Supplementary Note: Sequential point mutations in a three-helix minibinder directed at a bacterial YadA C-terminal domain

The target is the YadA C-terminal domain-containing protein from Photobacterium, or one domain of it.
Target sequence: MNVQHNSVRIDHLYNQLKNDIYQVRKHADAGTASAMAITQIVAPLNDYKYNIGIGSYGEQAATAIGAKFRVNQSITVGLTSSYDSQHNFGTSIGSNWSFN
Starting binder sequence: SPDEMVAAFEIAIEGYLEVLAEIVEDPETPEIIKEIAAIIAEETEEIKEIMASASQEQKREIVAVLSHYGSQGKFVSLDVIRRLV

Computed backbone of the complex, before any changes:
């Protein structure tokens, strides 16, 4: 095998690895953008309002939509979902007690 | 109680779908937000269908998993929910 063939093979592997690292970075940045979108959500004081948060990190972005539902006099359930520029969906629930 | 939380979650799913529909139908909502709300609604409908077909024990596990990660500020993917049934 000659030096020219090995050099071409090494360059191909290097470029492939660089692309793989970039794809992994894009997914990691989309996850960070989702977390930032969630931190921008400010829950309204009433039982039926919703919030929309938008976050970005690097070249990626995400949107989160959250709402709270008063199920009864004692229980409020929060439900939040996110969708990011890498097309990942996630959901989260929370509960809290209302004291009067 | 776990069964009260399952019932509360099922009520919240219905309310959430109504909120998403209102966002999509409001002409003042930016088009990109309408598209995202519609995608979230499709995924939420699947969660509703999973809950509807799940045994009561499976429902309790889904809500417990969602509540556990929710208390940590973590989101749960639809694939994880599918694996619980």
């Amino acid at each position: 095998m000659n030096v020219q063939h090995n050099s071409v093979r090494i360059d191909h592997l290097y470029n492939q690895l660089k692309n793989d690292i970039y794809q992994v970075r894009k997914h990691a940045d989309a996850g960070t953008a989702s977390a930032m979108a969630i931190t921008q959500i400010v829950a309204p004081l009433n039982d039926y309002k919703y919030n929309i948060g938008i976050g970005s990190y690097g070249e990626q972005a995400a949107t989160a939509i959250g709402a709270k539902f008063r199920v009864n006099q004692s229980i409020t359930v929060g439900l939040t979902s996110s969708y990011d520029s890498q097309h990942n969906f996630g959901t989260s629930i929370g509960s809290n007690w209302s004291f009067n | 109680s776990p069964d009260e939380m399952v019932a509360a979650f099922e009520i919240a799913i219905e309310g959430y779908l109504e909120v998403l529909a209102e966002i999509v139908e409001d002409p003042e909502t930016p088009e990109i937000i309408k598209e995202i709300a519609a995608i979230i609604a499709e995924e939420t409908e699947e969660i509703k269908e999973i809950m509807a077909s799940a045994s009561q024990e499976q429902k309790r596990e889904i809500v417990a998993v969602l509540s556990h990660y929710g208390s940590q500020g973590k989101f749960v993917s639809l694939d994880v929910i599918r694996r619980l049934v």
Structures and binding effects alike are computed, not measured: each verdict rests on how a structure prediction model judged the interface.

The first mutant carries Ile40Lys, in the middle of the binder's second helix. In the starting design, which is the first current lead, Ile40 packs against Ile65, Ser81 and Phe89 of the target. Predicted affinity decreases greatly, and the lead is unchanged. The model no longer places the binder with confidence, so no contacts can be read for Lys40. Burying a charged amine among largely nonpolar neighbors is a likely cause.

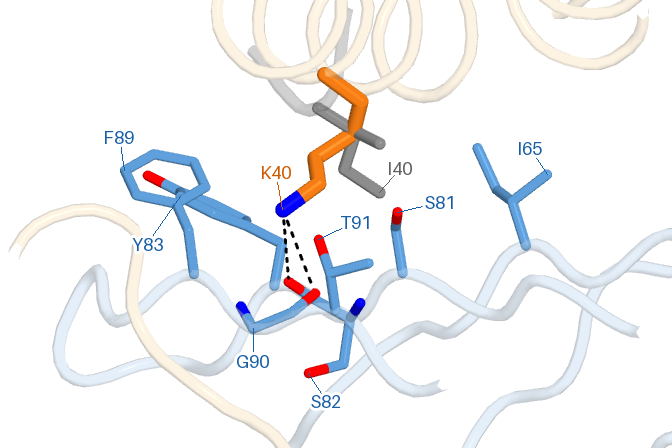
Close-up of Ile40Lys, with the old side chain in gray, the new one in orange and target residues Ile65, Ser81, Ser82, Tyr83, Phe89, Gly90 and Thr91 in blue. Dashes in these pictures mark polar contacts in a single prediction; a bond that most other predictions lack is treated as absent in the text.

The next mutant carries Tyr16Thr, on the binder's first helix. The Tyr16 side chain packs on target residues Ile65, Ala67, Phe69, Leu79 and Ser81, and it hydrogen-bonds to the backbone of Ile65 and Ser81 and to the Ser81 side chain. The mutation is computed to be highly unfavorable, and Tyr16 stays. Again no reliable placement of the binder emerges. Threonine keeps a hydroxyl but is much smaller and has no aromatic ring, so it probably cannot replace so broad a set of contacts.

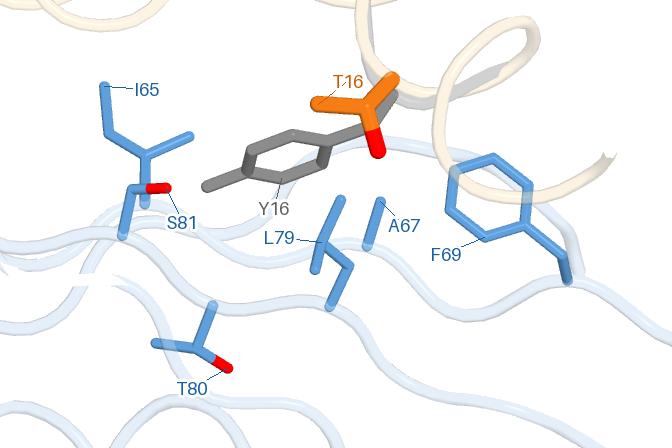
Close-up of Tyr16Thr with target residues Ile65, Ala67, Phe69, Leu79, Thr80 and Ser81.

Ile23Trp changes a residue near the end of the first helix, where Ile23 packs on the target's Tyr50, in a loop, and Ile65, on a strand. This mutant is a far poorer predicted binder than the current lead, which is retained. The interface is not confidently modelled, so the fate of Trp23 is unknown. The large indole may simply be too bulky for the space that isoleucine fills.

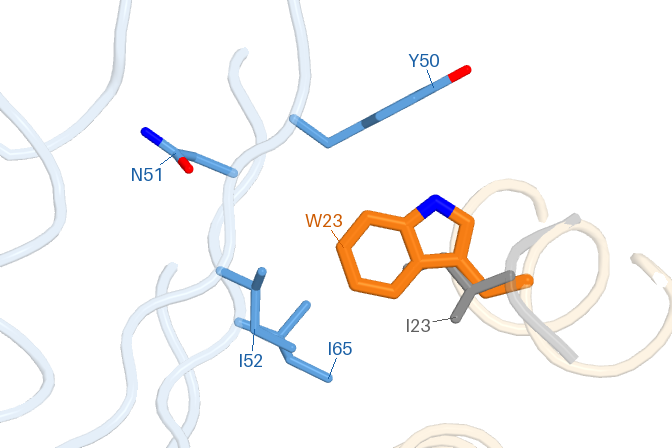
Close-up of Ile23Trp with target residues Tyr50, Asn51, Ile52 and Ile65.

Ile23Thr tests the same position with a smaller, more polar side chain, again replacing the packing on the target's Tyr50 and Ile65. The mutant is predicted to bind much worse, and Ile23 remains in the lead. Thr23 makes only marginal contact with Tyr50 and none with Ile65. Threonine is branched like isoleucine but shorter and partly polar, so lost nonpolar contact is the likely reason.

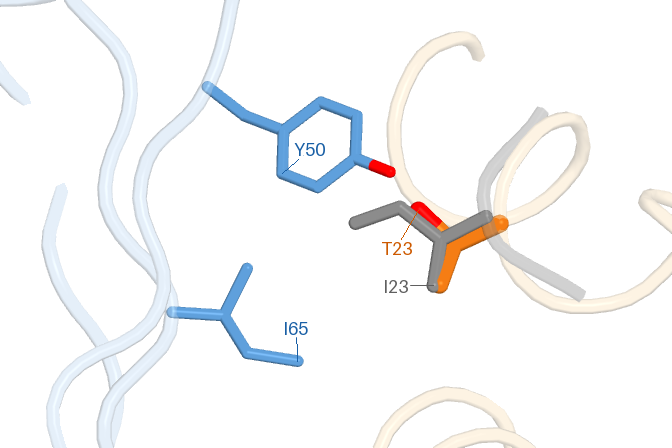
Close-up of Ile23Thr with target residues Tyr50 and Ile65.

Lys74Glu reverses a charge in the loop near the binder's C-terminal end. Lys74 only grazes the target's Thr91 and Ser92. Predicted affinity is essentially unchanged, so the lead keeps Lys74. Glu74 sits just as lightly against the same two residues, and with so little side-chain contact its charge probably matters little.

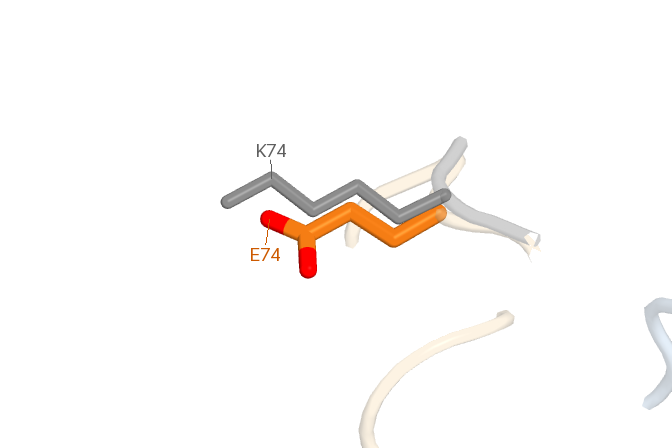
Close-up of Lys74Glu, with no target residue close enough to be drawn.

Leu20Phe enlarges a first-helix side chain that packs on the target's Ile65. The mutation is computed to be neutral, and Leu20 is kept. Phe20 still packs on Ile65, but Tyr16 loses its packing there, and Ile40 loses its packing on Ser81 and Phe89. The larger ring is evidently tolerated, perhaps because it retains the nonpolar contact, though the contacts do not show what offsets the losses.

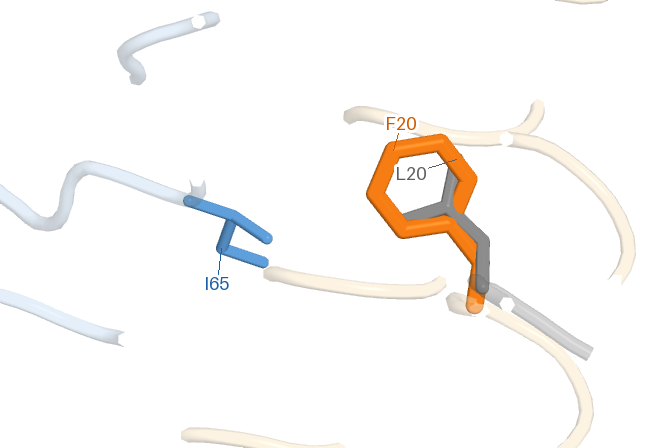
Close-up of Leu20Phe with target residue Ile65.

Lys74Met returns to the C-terminal loop, this time replacing the charge with a nonpolar side chain. Lys74 has only slight contact with the target's Thr91 and Ser92. The mutant is predicted to bind about as well as the current lead, which does not change. Met74 reaches the same residues no more closely. Together with the glutamate result, this suggests that the side chain here contributes little.

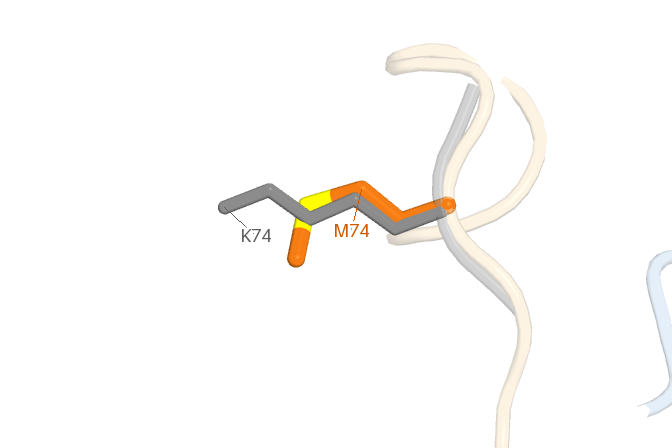
Close-up of Lys74Met, with no target residue close enough to be drawn.

Ser67Ala removes a hydroxyl from the third helix, where Ser67 lies at the fringe of the interface and just reaches the target's Ile93. No meaningful change in affinity is predicted, and Ser67 stays. Ala67 has the same faint contact with Ile93. The hydroxyl has no recorded hydrogen bond to the target, so its loss would be expected to cost little.

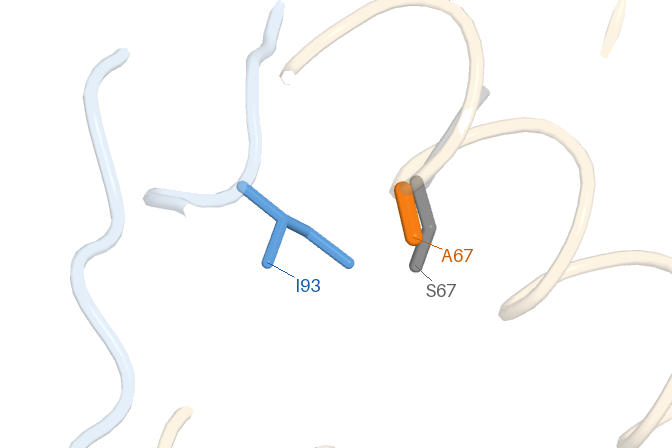
Close-up of Ser67Ala with target residue Ile93.

Glu43Gly strips the side chain from a second-helix residue that packs on the target's Phe89. This mutant is neither a better nor a poorer predicted binder, and Glu43 is retained. Gly43 is left with minimal contact to Phe89, and Tyr16 loses its hydrogen bond to the Ser81 side chain. The glutamate side chain therefore seems to add little overall, perhaps because a charged group gains little beside an aromatic ring.

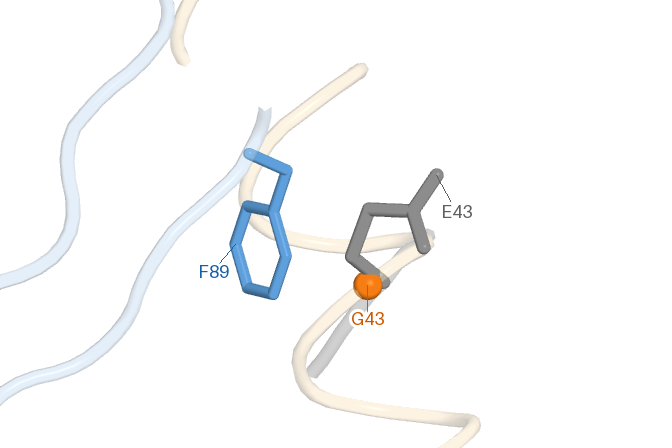
Close-up of Glu43Gly with target residue Phe89.

Ile40Met revisits the second-helix position that packs on the target's Ile65, Ser81 and Phe89, now with a flexible nonpolar side chain. The computed effect is close to nil, and the lead keeps Ile40. Met40 holds all three contacts and adds Ser82. Unlike lysine, methionine carries no charge, which probably explains why it is accepted at this site.

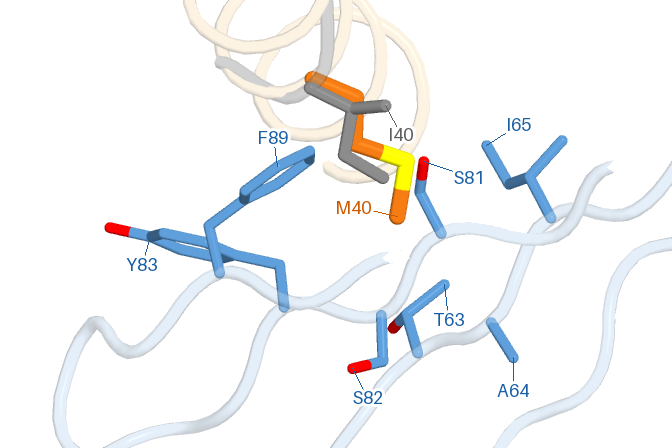
Close-up of Ile40Met with target residues Thr63, Ala64, Ile65, Ser81, Ser82, Tyr83 and Phe89.

Glu43Ala trims the same second-helix side chain to a methyl group, where glutamate packs on the target's Phe89. Predicted affinity stays level, and Glu43 remains. Ala43 still packs on Phe89. As with glycine, removing the negative charge brings no predicted gain by itself.

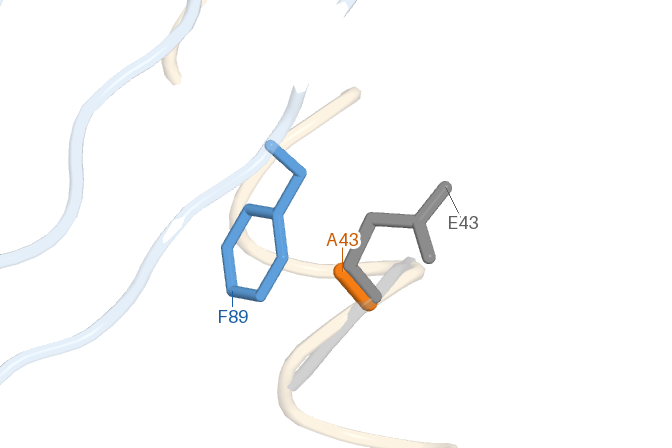
Close-up of Glu43Ala with target residue Phe89.

Glu43Lys reverses the charge at this position, again in place of a glutamate that packs on the target's Phe89. The mutation is computed to be favorable, and the mutant becomes the current lead, so Lys43 is carried forward. Lys43 also packs on Phe89. Elsewhere, Ala8 gains packing on Ile75 while Ile40 loses its packing on Phe89. A positive charge may suit the face of an aromatic ring better than a negative one, which would also fit the flat results for glycine and alanine, but the contacts alone do not settle it.

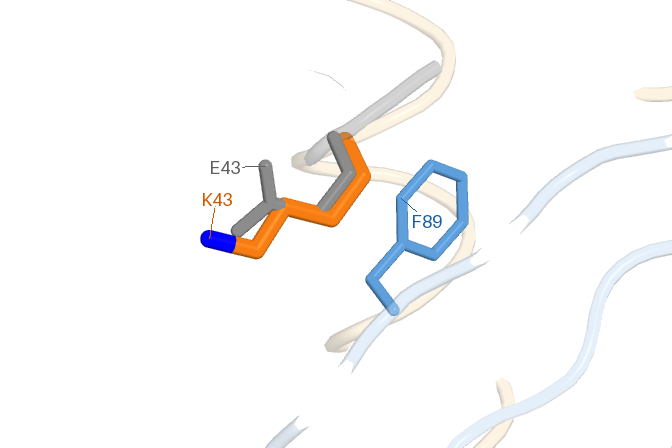
Close-up of Glu43Lys with target residue Phe89.

Phe75Val, made on the Lys43 lead, shortens a side chain in the C-terminal loop. Phe75 packs on seven target residues: Ile38, Thr80, Ser81, Ser82, Gly90, Thr91 and Ser92. The mutant is predicted to bind better than the lead it came from and replaces it, so Val75 joins Lys43. Val75 keeps only Ile38, Gly90 and Thr91, yet Ile40 regains Phe89, Ile47 gains Thr91 and Val63 gains Ile93. A smaller nonpolar side chain may let the surrounding residues pack more closely, although this is only an inference.

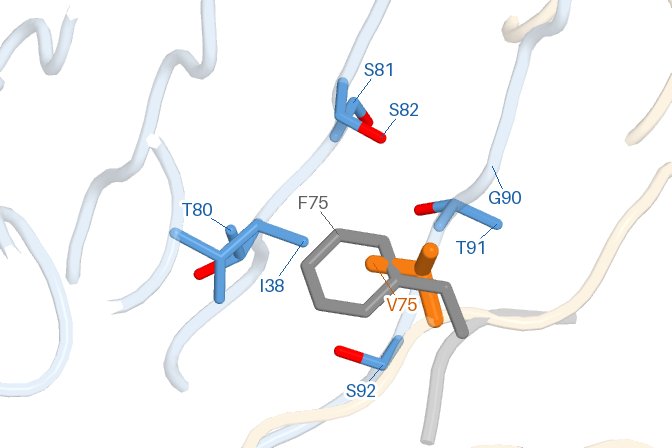
Close-up of Phe75Val with target residues Ile38, Thr80, Ser81, Ser82, Gly90, Thr91 and Ser92.

Ile39Val takes one methylene from a second-helix side chain that packs on the target's Tyr83. The predicted affinity barely moves, and the lead retains Ile39. Val39 still packs on Tyr83, as might be expected from so small a change between two branched nonpolar residues.

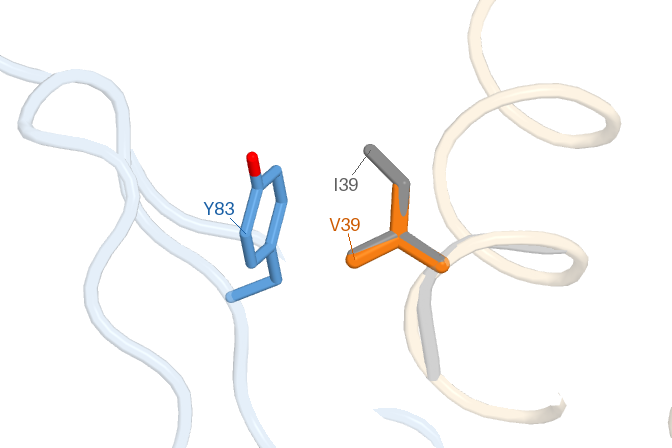
Close-up of Ile39Val with target residue Tyr83.

Ile36Ala makes a larger cut one helical turn earlier, where Ile36 packs on the target's Thr63 and Tyr83. The mutant is computed to be on a par with the current lead, which keeps Ile36. Ala36 still touches both residues, while Ile40 gains Ser82 and Ile47 loses Thr91. The bulk of isoleucine is apparently not essential here, perhaps because the smaller nonpolar group preserves enough contact.

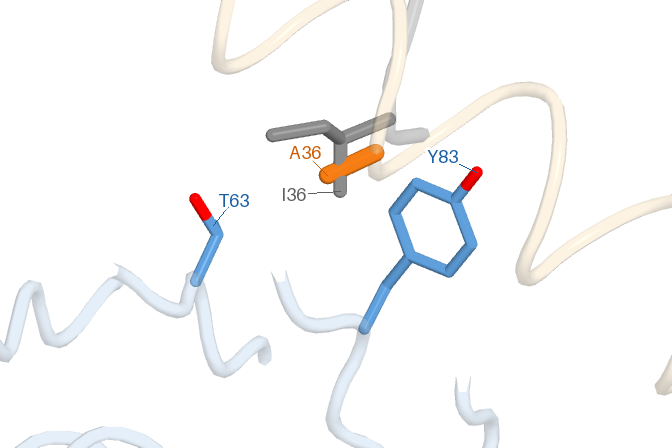
Close-up of Ile36Ala with target residues Thr63 and Tyr83.

Ile11Val shortens a first-helix side chain that packs on the target's Val71. Binding is predicted to be much the same, and Ile11 stays. Val11 keeps the contact with Val71, which fits a conservative exchange between nonpolar residues.

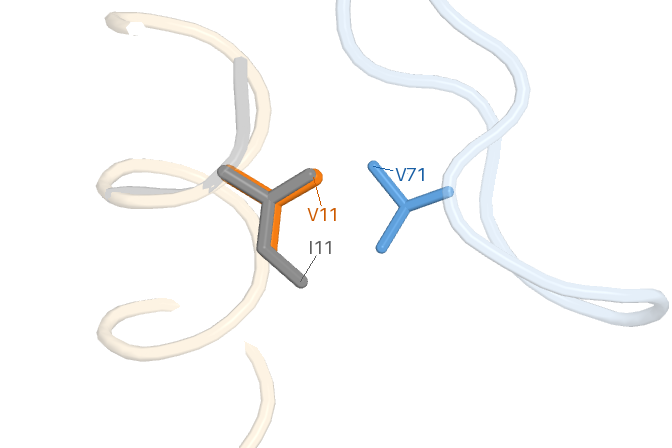
Close-up of Ile11Val with target residue Val71.

The best design overall is the starting sequence with Glu43Lys and Phe75Val, and it is a better predicted binder than the start.
Final binder sequence: SPDEMVAAFEIAIEGYLEVLAEIVEDPETPEIIKEIAAIIAEKTEEIKEIMASASQEQKREIVAVLSHYGSQGKVVSLDVIRRLV

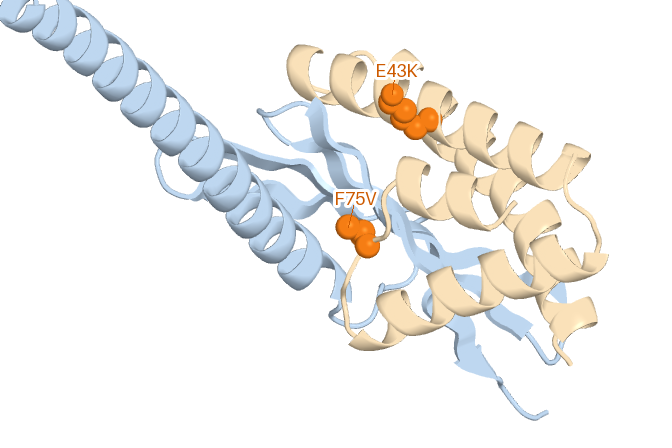
The whole final complex, with the target in pale blue, the binder in pale orange and the side chains that differ from the start as orange spheres.

The predictions favor a binder that lays a mostly nonpolar helical surface across the target's strands. Position 16 carries much of the interface: tyrosine combines broad packing with hydrogen bonds, and threonine, the only replacement tried, is predicted to fail. Position 23 calls for a nonpolar side chain of about isoleucine's size, since both the bulkier tryptophan and the more polar threonine are strongly unfavorable. Position 40 needs an uncharged, nonpolar side chain; isoleucine and methionine serve equally well, whereas lysine does not. Lysine is favored at position 43, beside Phe89, over glutamate, glycine or alanine, so a positive charge that harms one site can help another on the same helix. At position 75, compact valine is preferred to phenylalanine despite touching fewer target residues, a reminder that more contacts need not mean stronger predicted binding. Positions 11, 20, 36 and 39 tolerate the nonpolar changes tried, and 67 and 74, at the edge, appear insensitive to theirs. The main things to avoid are a charge at position 40, lost nonpolar contact or excess bulk at position 23, and loss of the tyrosine at position 16.